# Antibody recognition of a DUF4826 family protein

The target is a DUF4826 family protein from Gammaproteobacteria.

Target sequence: MDYGNPEAEERWCNERRDDVCACLQQQGVVHGQVGEWPAWHLAPYVAIWAVESKSNPGRVGWWAISGDLPTDYVSSASIQHPRDAMAAIATRWRDLAERMARGEPTTGISIGESTNWQIMAPLLASRAETLQAWAADPEIWGDL

Starting antibody Fv, numbered sequentially along each chain: VH: EVQLEQSGAELMKPGASVKISCKATGYTSTSMLIEWIKQRPGHSLEWIGEISLRYDYTYYNEKVKGKVTFTADASSNTAYMQLSSLTSEDSAVYYCARDELLPLYWGQGTTLTVSS VL: DIELTQSPATLSVTPGDSVSLSCRASQSVSSFLHWYQQKSHESPRLLIKYVSTLESGIPSRFSGSGSGTDFTLSINSVETEDFGVYFCQQSRSRRRTFGGGTKLDIK

Modelled complex:
Amino acid sequence: MDYGNPEAEERWCNERRDDVCACLQQQGVVHGQVGEWPAWHLAPYVAIWAVESKSNPGRVGWWAISGDLPTDYVSSASIQHPRDAMAAIATRWRDLAERMARGEPTTGISIGESTNWQIMAPLLASRAETLQAWAADPEIWGDL
Amino acid sequence: EVQLEQSGAELMKPGASVKISCKATGYTSTSMLIEWIKQRPGHSLEWIGEISLRYDYTYYNEKVKGKVTFTADASSNTAYMQLSSLTSEDSAVYYCARDELLPLYWGQGTTLTVSS
Amino acid sequence: DIELTQSPATLSVTPGDSVSLSCRASQSVSSFLHWYQQKSHESPRLLIKYVSTLESGIPSRFSGSGSGTDFTLSINSVETEDFGVYFCQQSRSRRRTFGGGTKLDIK
């Protein structure tokens, strides 16, 4: 199957949405609807998802990320745009990777599969660098 | 850390087909996209296309349509590139590379020589 | 396709010299520009990603700068291990393209 097939992009997005739903359920997050389509995406790399607040229908409660990276989320506090959500996730992952590198306790921190923290730290650092670069690039956000 | 190991050098006759493998080891739980690149002496590096080891997804450079076919075996984390109807212009080093949200991490290369 | 033009084609330098290698794109690639080093008989190695982010394990004498269409790889105080070919590569489009390379030779 060749690049430029809208059906392949839709399948990818649907699968990445399922990753978000599974992550939120595993973490016990009480939430409303996960957006039916990403707030922003670049297939087959990354998708950013708006997740509705359960208590405030129609408002974003969380921002989630899925793709060729760990599935994760952040609170929507002070975040109204997927670009800012990406920057926030990058900051969170940089901090976590540094803490893991220093050997700090990881109890109570969960990203993807928690048993893979030694493998996870280099991945988080690398992905954080990429997300930071993308969030800082105004050309990829020109339509939002 | 993910490492890529490619199959060995090939010496082929014009008109034959060849299949080059690229095995990923050290894979994490994230999805993996493999890029293929051709390097001929005296020519610029040429991107051939990409295949996912995890999804049913391929994308080809238009210049290689009909020449190249990608396949993958997810159970062994191995990508394959088949080149058909070989000519001397297909003589090159072929790289697979792991795509880490756009920057590339390269395998060791596979030298293909198509003798006249 | 987005064409990448590297200059000069060859640099001959003495260890200890500082050098700059140019990469120009036929249209904006924003920050999606990466640099690789390829030594004789080896595969390319990632040096710098996203214009200026140094890959882990790469010496700090390497740096990158630029934006849009004009990019520079700089090497401060070249060492003998730095000789080889340097490629820029854009990933702004899914059809990746590479520069023709700059060969760094010992004088």
């Amino acid at each position: 199957m060749d690049y430029g097939n809208p059906e392949a992009e839709e399948r990818w997005c649907n699968e990445r949405r399922d990753d978000v739903c599974a992550c939120l359920q595993q973490q016990g997050v009480v939430h409303g609807q996960v957006g039916e389509w990403p707030a922003w995406h670049l297939a087959p790399y990354v998708a950013i998802w708006a997740v509705e607040s359960k208590s405030n229908p129609g408002r974003v409660g969380w921002w989630a990320i899925s793709g060729d990276l760990p599935t994760d989320y952040v609170s929507s506090a002070s975040i109204q745009h997927p670009r800012d959500a990406m920057a926030a996730i990058a900051t969170r992952w940089r901090d976590l990777a540094e803490r893991m590198a220093r050997g700090e306790p990881t109890t109570g921190i969960s990203i993807g599969e928690s048993t893979n923290w030694q493998i996870m730290a280099p991945l988080l650092a690398s992905r954080a660098e990429t997300l930071q670069a993308w969030a800082a690039d105004p050309e990829i956000w020109g339509d939002l | 850390e993910v490492q890529l190991e490619q199959s060995g050098a090939e010496l082929m006759k014009p008109g034959a087909s060849v299949k080059i493998s690229c095995k990923a080891t050290g894979y994490t739980s994230t999805s993996m996209l493999i890029e293929w690149i051709k390097q001929r002496p005296g020519h610029s590096l040429e991107w051939i296309g990409e295949i996912s080891l995890r999804y049913d997804y391929t994308y080809y450079n238009e210049k290689v349509k009909g020449k190249v076919t990608f396949t993958a075996d997810a159970s062994s984390n191995t990508a394959y590139m088949q080149l058909s109807s070989l000519t001397s212009e297909d003589s090159a080093v072929y790289y697979c590379a792991r795509d880490e949200l756009l920057p590339l991490y390269w395998g060791q290369g596979t030298t293909l020589t198509v003798s006249s | 396709d987005i064409e990448l033009t590297q200059s000069p084609a060859t640099l001959s330098v003495t260890p200890g010299d500082s050098v700059s290698l140019s990469c120009r794109a036929s249209q904006s690639v924003s920050s999606f520009l990466h640099w690789y080093q390829q030594k004789s008989h080896e595969s390319p190695r990632l040096l710098i990603k996203y214009v200026s982010t140094l890959e882990s394990g790469i010496p700090s004498r390497f740096s990158g700068s630029g934006s849009g269409t004009d990019f520079t790889l700089s090497i401060n105080s070249v060492e003998t291990e730095d000789f080889g070919v340097y490629f820029c590569q854009q990933s702004r489009s899914r059809r990746r393209t590479f520069g023709g390379g700059t060969k760094l030779d010992i004088k």

All structures and changes in binding described here are computed, and none has been checked by experiment.

## CDR-H3 and its neighboring loops

The first round combines heavy-chain Y57S and R98P with light-chain S30N and F32R. Heavy-chain Tyr57 grazes target Tyr3, and Arg98 lies near the like-charged target Arg127. Light-chain Ser30 hydrogen-bonds to target Asp137 and contacts Glu139, while Phe32 packs against target Trp134 and Ile140. The calculation strongly disfavors the variant, and no reliable binding geometry emerges. Proline may distort CDR-H3, or arginine may suit the nonpolar patch poorly.

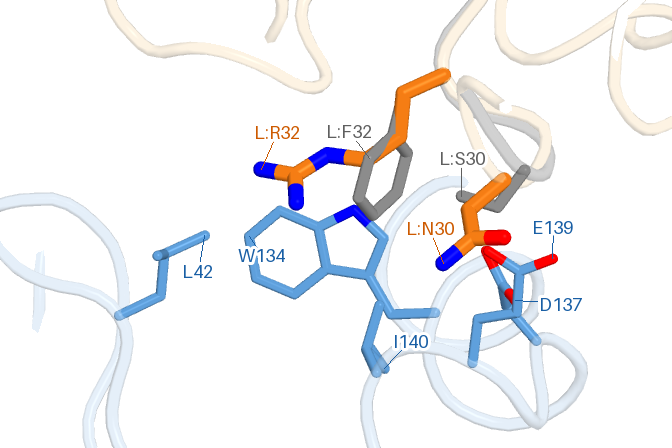
Light-chain F32R and S30N, overlaid on the earlier pose near target Trp134, Asp137 and Ile140, with old side chains gray, new ones orange and target residues blue. Here and below, any dashes link polar atoms that lie close in one sampled model; the description keeps to bonds found in a majority of the models.

Heavy-chain E100V, applied to the starting design, replaces a glutamate that forms a salt bridge with target Arg127. The substitution is predicted to be neutral and is not kept. Valine only brushes the arginine, but heavy-chain Glu1 now pairs with it, which may compensate.

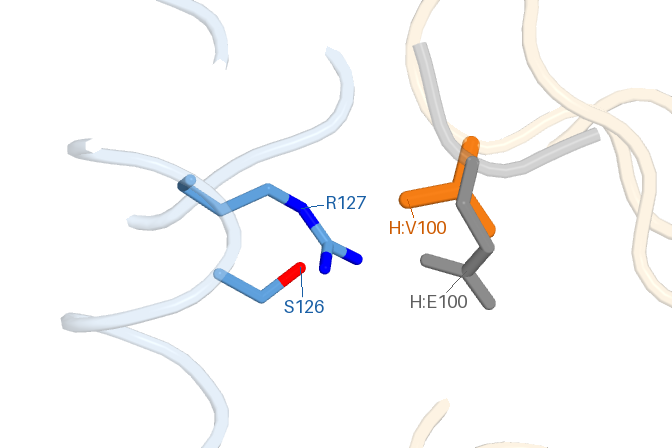
Heavy-chain E100V beside target Ser126 and Arg127.

## CDR-H1 and the periphery

Heavy-chain S29F enlarges a CDR-H1 residue that has no persistent target contact. It is predicted to stabilize the complex, and the variant becomes the working design. Phe29 lies against target Pro70, Leu123, Leu124 and Arg127, and heavy-chain Tyr27 gains contact with target Met120. The ring probably buries nonpolar surface, between a loop and a helix, that serine leaves uncovered.

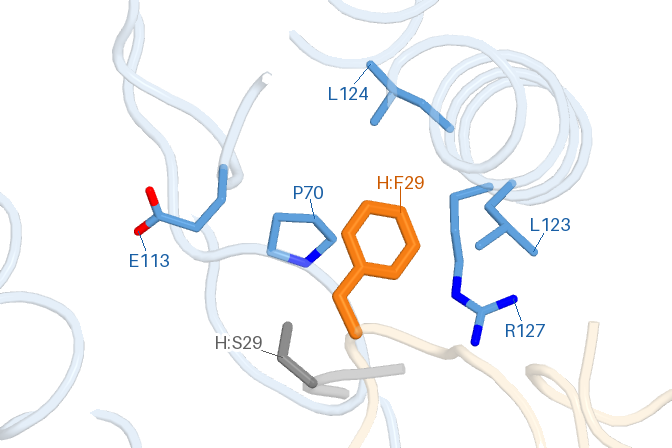
Heavy-chain S29F among target Pro70, Leu123, Leu124 and Arg127.

The next round pairs heavy-chain Y57K with light-chain S93F. Tyr57 now rests on target Ala8 and Pro44, while Ser93 skims target Asp2 and Tyr3. The calculation shows no preference, so the working design stands. Lys57 grazes target Arg11, Phe93 grazes target Asp2, and heavy-chain Tyr55 leaves target Arg16. These peripheral contacts seem to tolerate change.

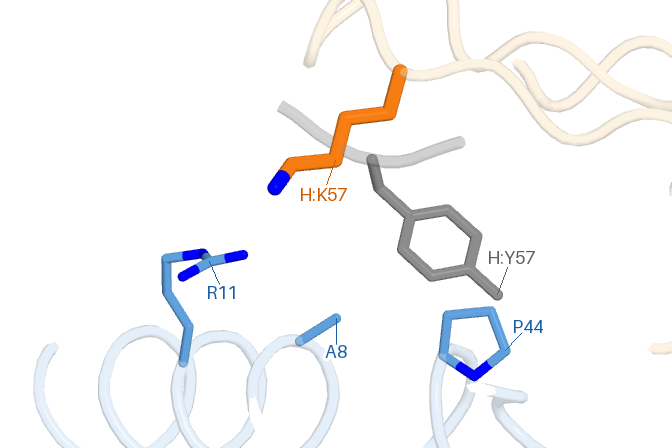
Heavy-chain Y57K near target Ala8, Arg11 and Pro44.

Light-chain E55A removes a CDR-L2 carboxylate that makes no steady contact with the target. The predicted effect is neutral, and Glu55 stays. Alanine makes no contact either, consistent with a position outside the interface.

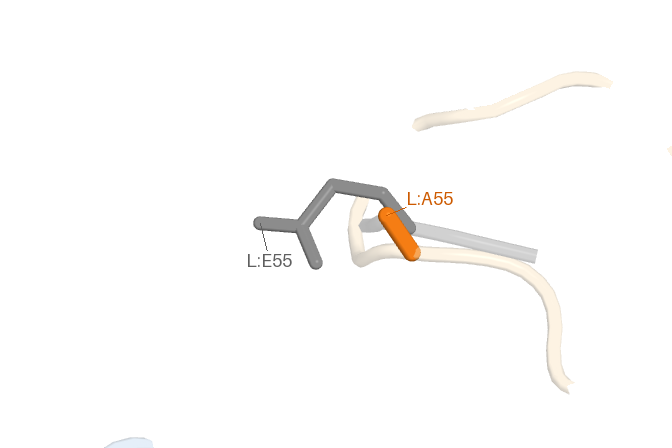
Light-chain E55A, with no target residue near enough to draw.

Heavy-chain Y59S and E100D are then combined with light-chain S93L and R94Y. Heavy-chain Tyr59 brushes target Gly4, and Glu100 pairs with target Arg127. Light-chain Ser93 skims target Asp2 and Tyr3, while Arg94 packs on that tyrosine and hydrogen-bonds to its backbone. The set is predicted to be deleterious and is dropped. Asp100 preserves the salt bridge, but Leu93 loses contact, and Ser59 and Tyr94 only graze the target's N-terminus. A looser hold on target Tyr3 is a plausible cause.

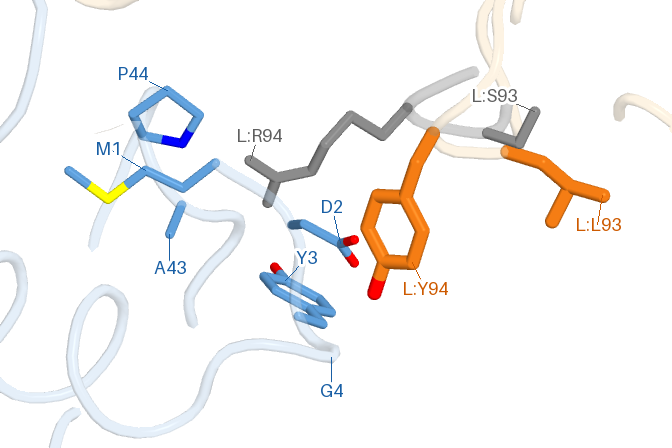
Light-chain R94Y and S93L beside target Met1, Asp2 and Tyr3.

Heavy-chain T30K lengthens a residue in slight contact with target Asp68 and Leu69. Predicted binding is essentially unchanged, and threonine is retained. Lys30 forms a salt bridge with target Asp19 but also approaches target Arg16, so attraction and repulsion may cancel.

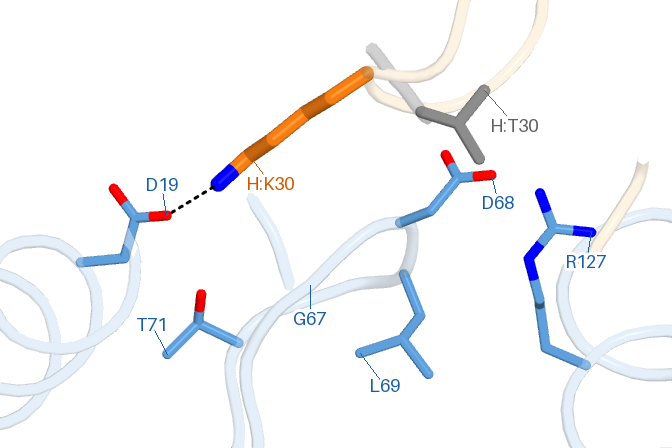
Heavy-chain T30K near target Asp19, Asp68 and Leu69.

## Aromatic contacts across the interface

Heavy-chain Y55F and E100I accompany light-chain S30K and R96S. Heavy-chain Tyr55 packs on target Arg16, and Glu100 pairs with target Arg127. Light-chain Ser30 and Arg96 hydrogen-bond to target Asp137 and Tyr45, respectively. The combination is predicted to destabilize the complex severely and is discarded. Phe55 adds packing on target Trp12, Gly67 and Asp68, but Ile100 barely reaches the target and Ser96 disengages. Lys30 bonds to the backbone of target Glu139 instead of Asp137. Because valine is tolerated at heavy-chain position 100, the lost light-chain hydrogen bonds are likelier causes than the lost salt bridge.

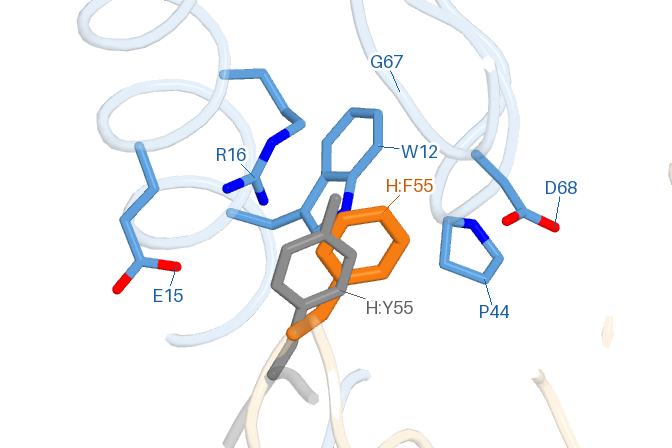
Heavy-chain Y55F among target Trp12, Arg16, Gly67 and Asp68.

Heavy-chain F29W enlarges the ring beside target Pro70 and Leu123, while light-chain R94E reverses the charge of the residue holding target Tyr3. Together they are predicted to be neutral, and neither is adopted. Trp29 covers target Leu69, Pro70, Met120 and Leu123. Glu94 loses the hydrogen bond but still packs on target Tyr3, suggesting that this packing matters more than the charge.

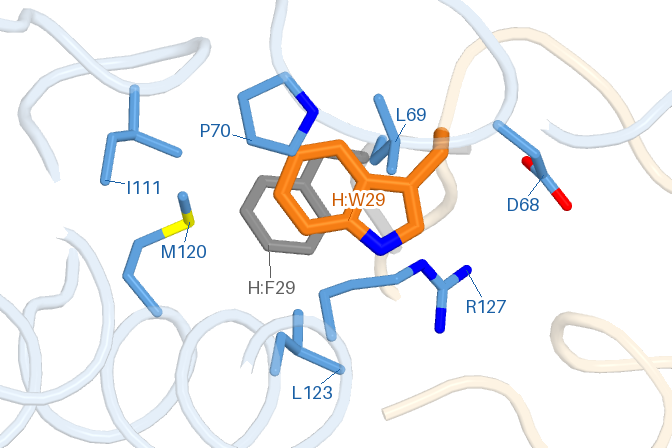
Heavy-chain F29W against target Leu69, Pro70, Met120 and Leu123.

Another round introduces heavy-chain Y27D and L33Y with light-chain S28T and Y50R. Heavy-chain Tyr27 lies on target Ile119, Met120 and Leu123, and Leu33 on target Tyr45. Light-chain Ser28 hydrogen-bonds to target Glu139, while Tyr50 packs on target Thr130, Ala133 and Trp134 and hydrogen-bonds to the tryptophan. This variant is disfavored by the calculation and set aside. Asp27 and Thr28 barely make contact. Tyr33 trades target Tyr45 for Pro44 and Asp68, and Arg50 bonds to target Thr130 but abandons Trp134. The new polar contacts apparently cannot repay the lost packing.

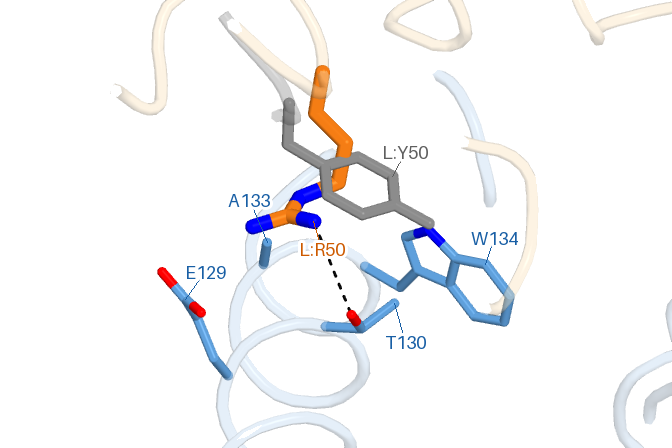
Light-chain Y50R beside target Thr130, Ala133 and Trp134.

Light-chain F32L and S91A each shrink a side chain. Phe32 contacts target Met1, Trp134 and Ile140, and the backbone of Ser91 hydrogen-bonds to target Tyr3. The calculation favors the pair, which enters the working design. Leu32 keeps target Met1 and Ile140 but releases Trp134, and Ala91 preserves the backbone bond. Light-chain Arg92 gains a backbone hydrogen bond to target Asp2, and Thr53 packs on target Glu129. The smaller residues may let the target's N-terminus settle against CDR-L3, though their contributions cannot be separated.

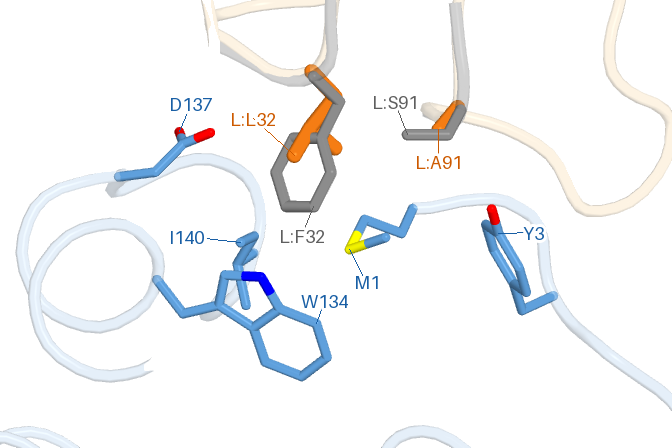
Light-chain F32L and S91A near target Met1, Tyr3, Trp134 and Ile140.

## Heavy-chain positions 29 and 101, and CDR-L3

Heavy-chain F29S, E100V and L101D are tested together. Phe29 covers target Pro70, Met120, Leu123 and Leu124, and Glu100 pairs with target Arg127. Leu101 nestles among target Tyr45, Val46, Arg127, Thr130 and Trp134. The changes are predicted to be strongly deleterious and are rejected. No dependable pose is found. Reverting position 29 presumably forfeits its earlier gain, and aspartate at 101 would put a charge in a largely nonpolar site.

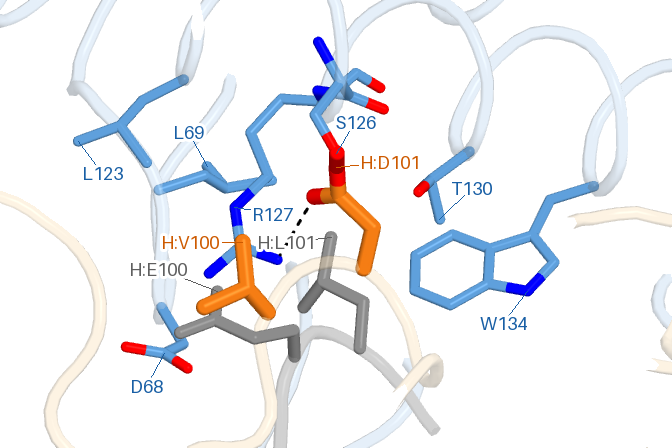
Heavy-chain L101D and E100V near target Arg127, Thr130 and Trp134.

Heavy-chain F29N and D56E come with light-chain S93N and R94T. Phe29 occupies the same nonpolar patch, and Asp56 forms a salt bridge with target Arg11. Ser93 and Arg94 engage target Asp2 and Tyr3 through packing and backbone hydrogen bonds. The calculation heavily disfavors this set, leaving the working design intact. The pose shifts, Asn29 only brushes target Met120, and the other new residues make no lasting contact. Weakening the CDR-H1 and CDR-L3 anchors together probably explains the result.

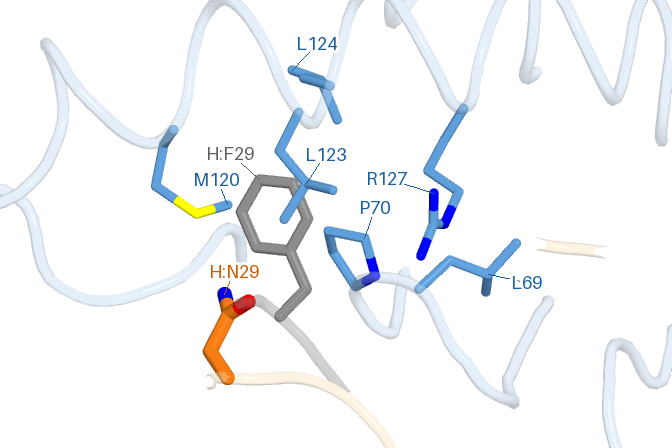
Heavy-chain F29N near target Pro70, Met120, Leu123 and Leu124.

## The rim of the binding site

Heavy-chain I34L, E100V and P103L are joined by light-chain L54R. Of the original residues, only Glu100 steadily contacts the target, through Arg127. The set is predicted to stabilize the complex and is carried forward. Val100 grazes target Asp68 and Arg127, Leu103 grazes target Thr130, and Leu34 and Arg54 make no contact. CDR-H1 gains some contacts and loses others, with Phe29 moving from target Leu124 toward Asp68 and Arg127. The contacts offer no clear explanation, and E100V alone was neutral earlier.

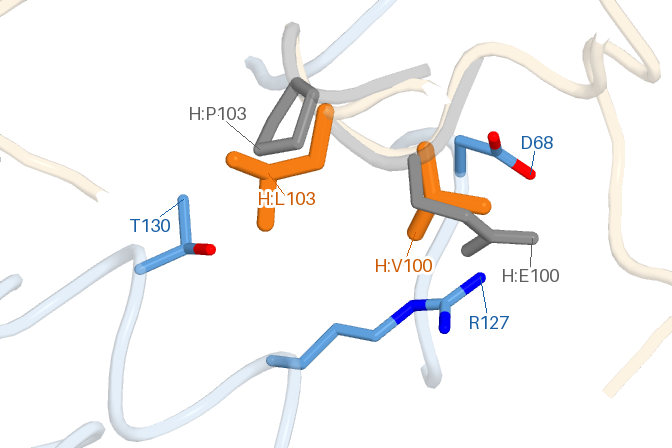
Heavy-chain E100V and P103L beside target Asp68, Arg127 and Thr130.

Heavy-chain D56G and T58S are combined with light-chain E55A. Asp56 now only brushes target Arg11, Thr58 has no steady contact, and Glu55 has come close to the like-charged target Glu129. The predicted effect is beneficial, and all three join the working design. None of the new residues steadily touches the target. However, heavy-chain Tyr55 gains packing on target Arg11 and a hydrogen bond to Glu15, and heavy-chain Thr30 bonds to the backbone of target Asp68. Glycine may let CDR-H2 adjust, while E55A, previously neutral, may now relieve repulsion.

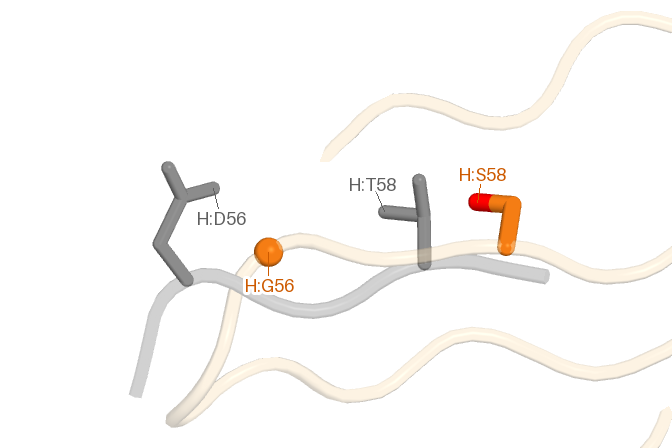
Heavy-chain D56G and T58S, with no target residue close enough to show.

Heavy-chain L103H and Y105I alter residues that lightly touch target Thr130 and Ser126, respectively. The pair is predicted to be neutral and is not retained. Neither replacement holds a contact, and small gains and losses elsewhere appear to balance.

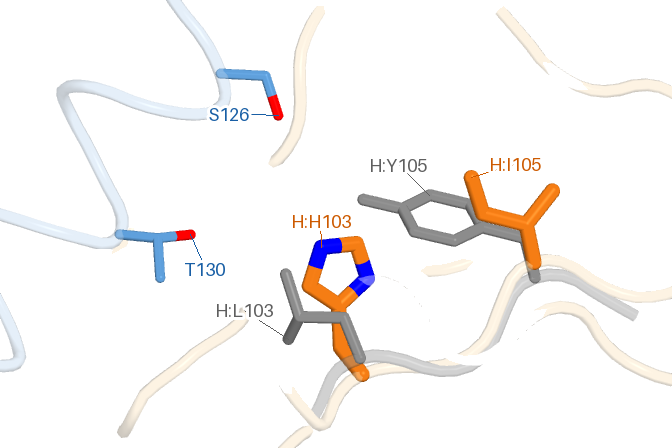
Heavy-chain L103H and Y105I near target Ser126 and Thr130.

## The assembled interface

The best design carries heavy-chain S29F, I34L, D56G, T58S, E100V and P103L with light-chain F32L, L54R, E55A and S91A. The calculation strongly favors it over the start and models its interface with confidence.

Final sequence: VH: EVQLEQSGAELMKPGASVKISCKATGYTFTSMLLEWIKQRPGHSLEWIGEISLRYGYSYYNEKVKGKVTFTADASSNTAYMQLSSLTSEDSAVYYCARDVLLLLYWGQGTTLTVSS VL: DIELTQSPATLSVTPGDSVSLSCRASQSVSSLLHWYQQKSHESPRLLIKYVSTRASGIPSRFSGSGSGTDFTLSINSVETEDFGVYFCQQARSRRRTFGGGTKLDIK

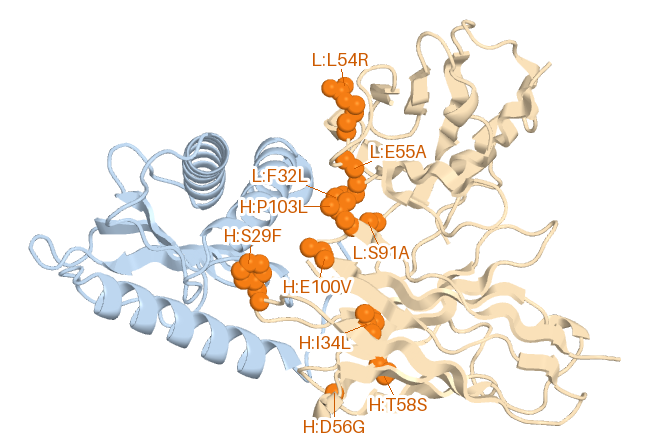
The final complex, with the target pale blue, the antibody pale orange and substituted side chains as orange spheres.

The predictions favor an aromatic residue at heavy-chain position 29, covering the target surface around Pro70 and Met120. This is the only gain traced to a single substitution. Other preferences are inferred from combined changes and persistent contacts.

Around target Tyr45 and Trp134, the models favor leucines at heavy-chain positions 33, 101 and 102. Heavy-chain Asp99 and light-chain Tyr50 and Arg96 supply hydrogen bonds there. Light-chain serines 28, 30 and 31 suit target Asp137 and Glu139, and heavy-chain Tyr55 suits the target helix bearing Trp12 and Glu15. The target's N-terminus appears best served by light-chain Leu32 with Ala91, backbone hydrogen bonds from CDR-L3, and a side chain at light-chain position 94 that packs on target Tyr3.

The predictions argue against small polar residues at heavy-chain position 29, charges in place of nonpolar contacts, and loss of the light-chain hydrogen bonds to target Tyr45 and Asp137. Peripheral salt bridges seem to matter less, since neither adding one at heavy-chain position 30 nor removing one at position 100 appreciably changes predicted binding.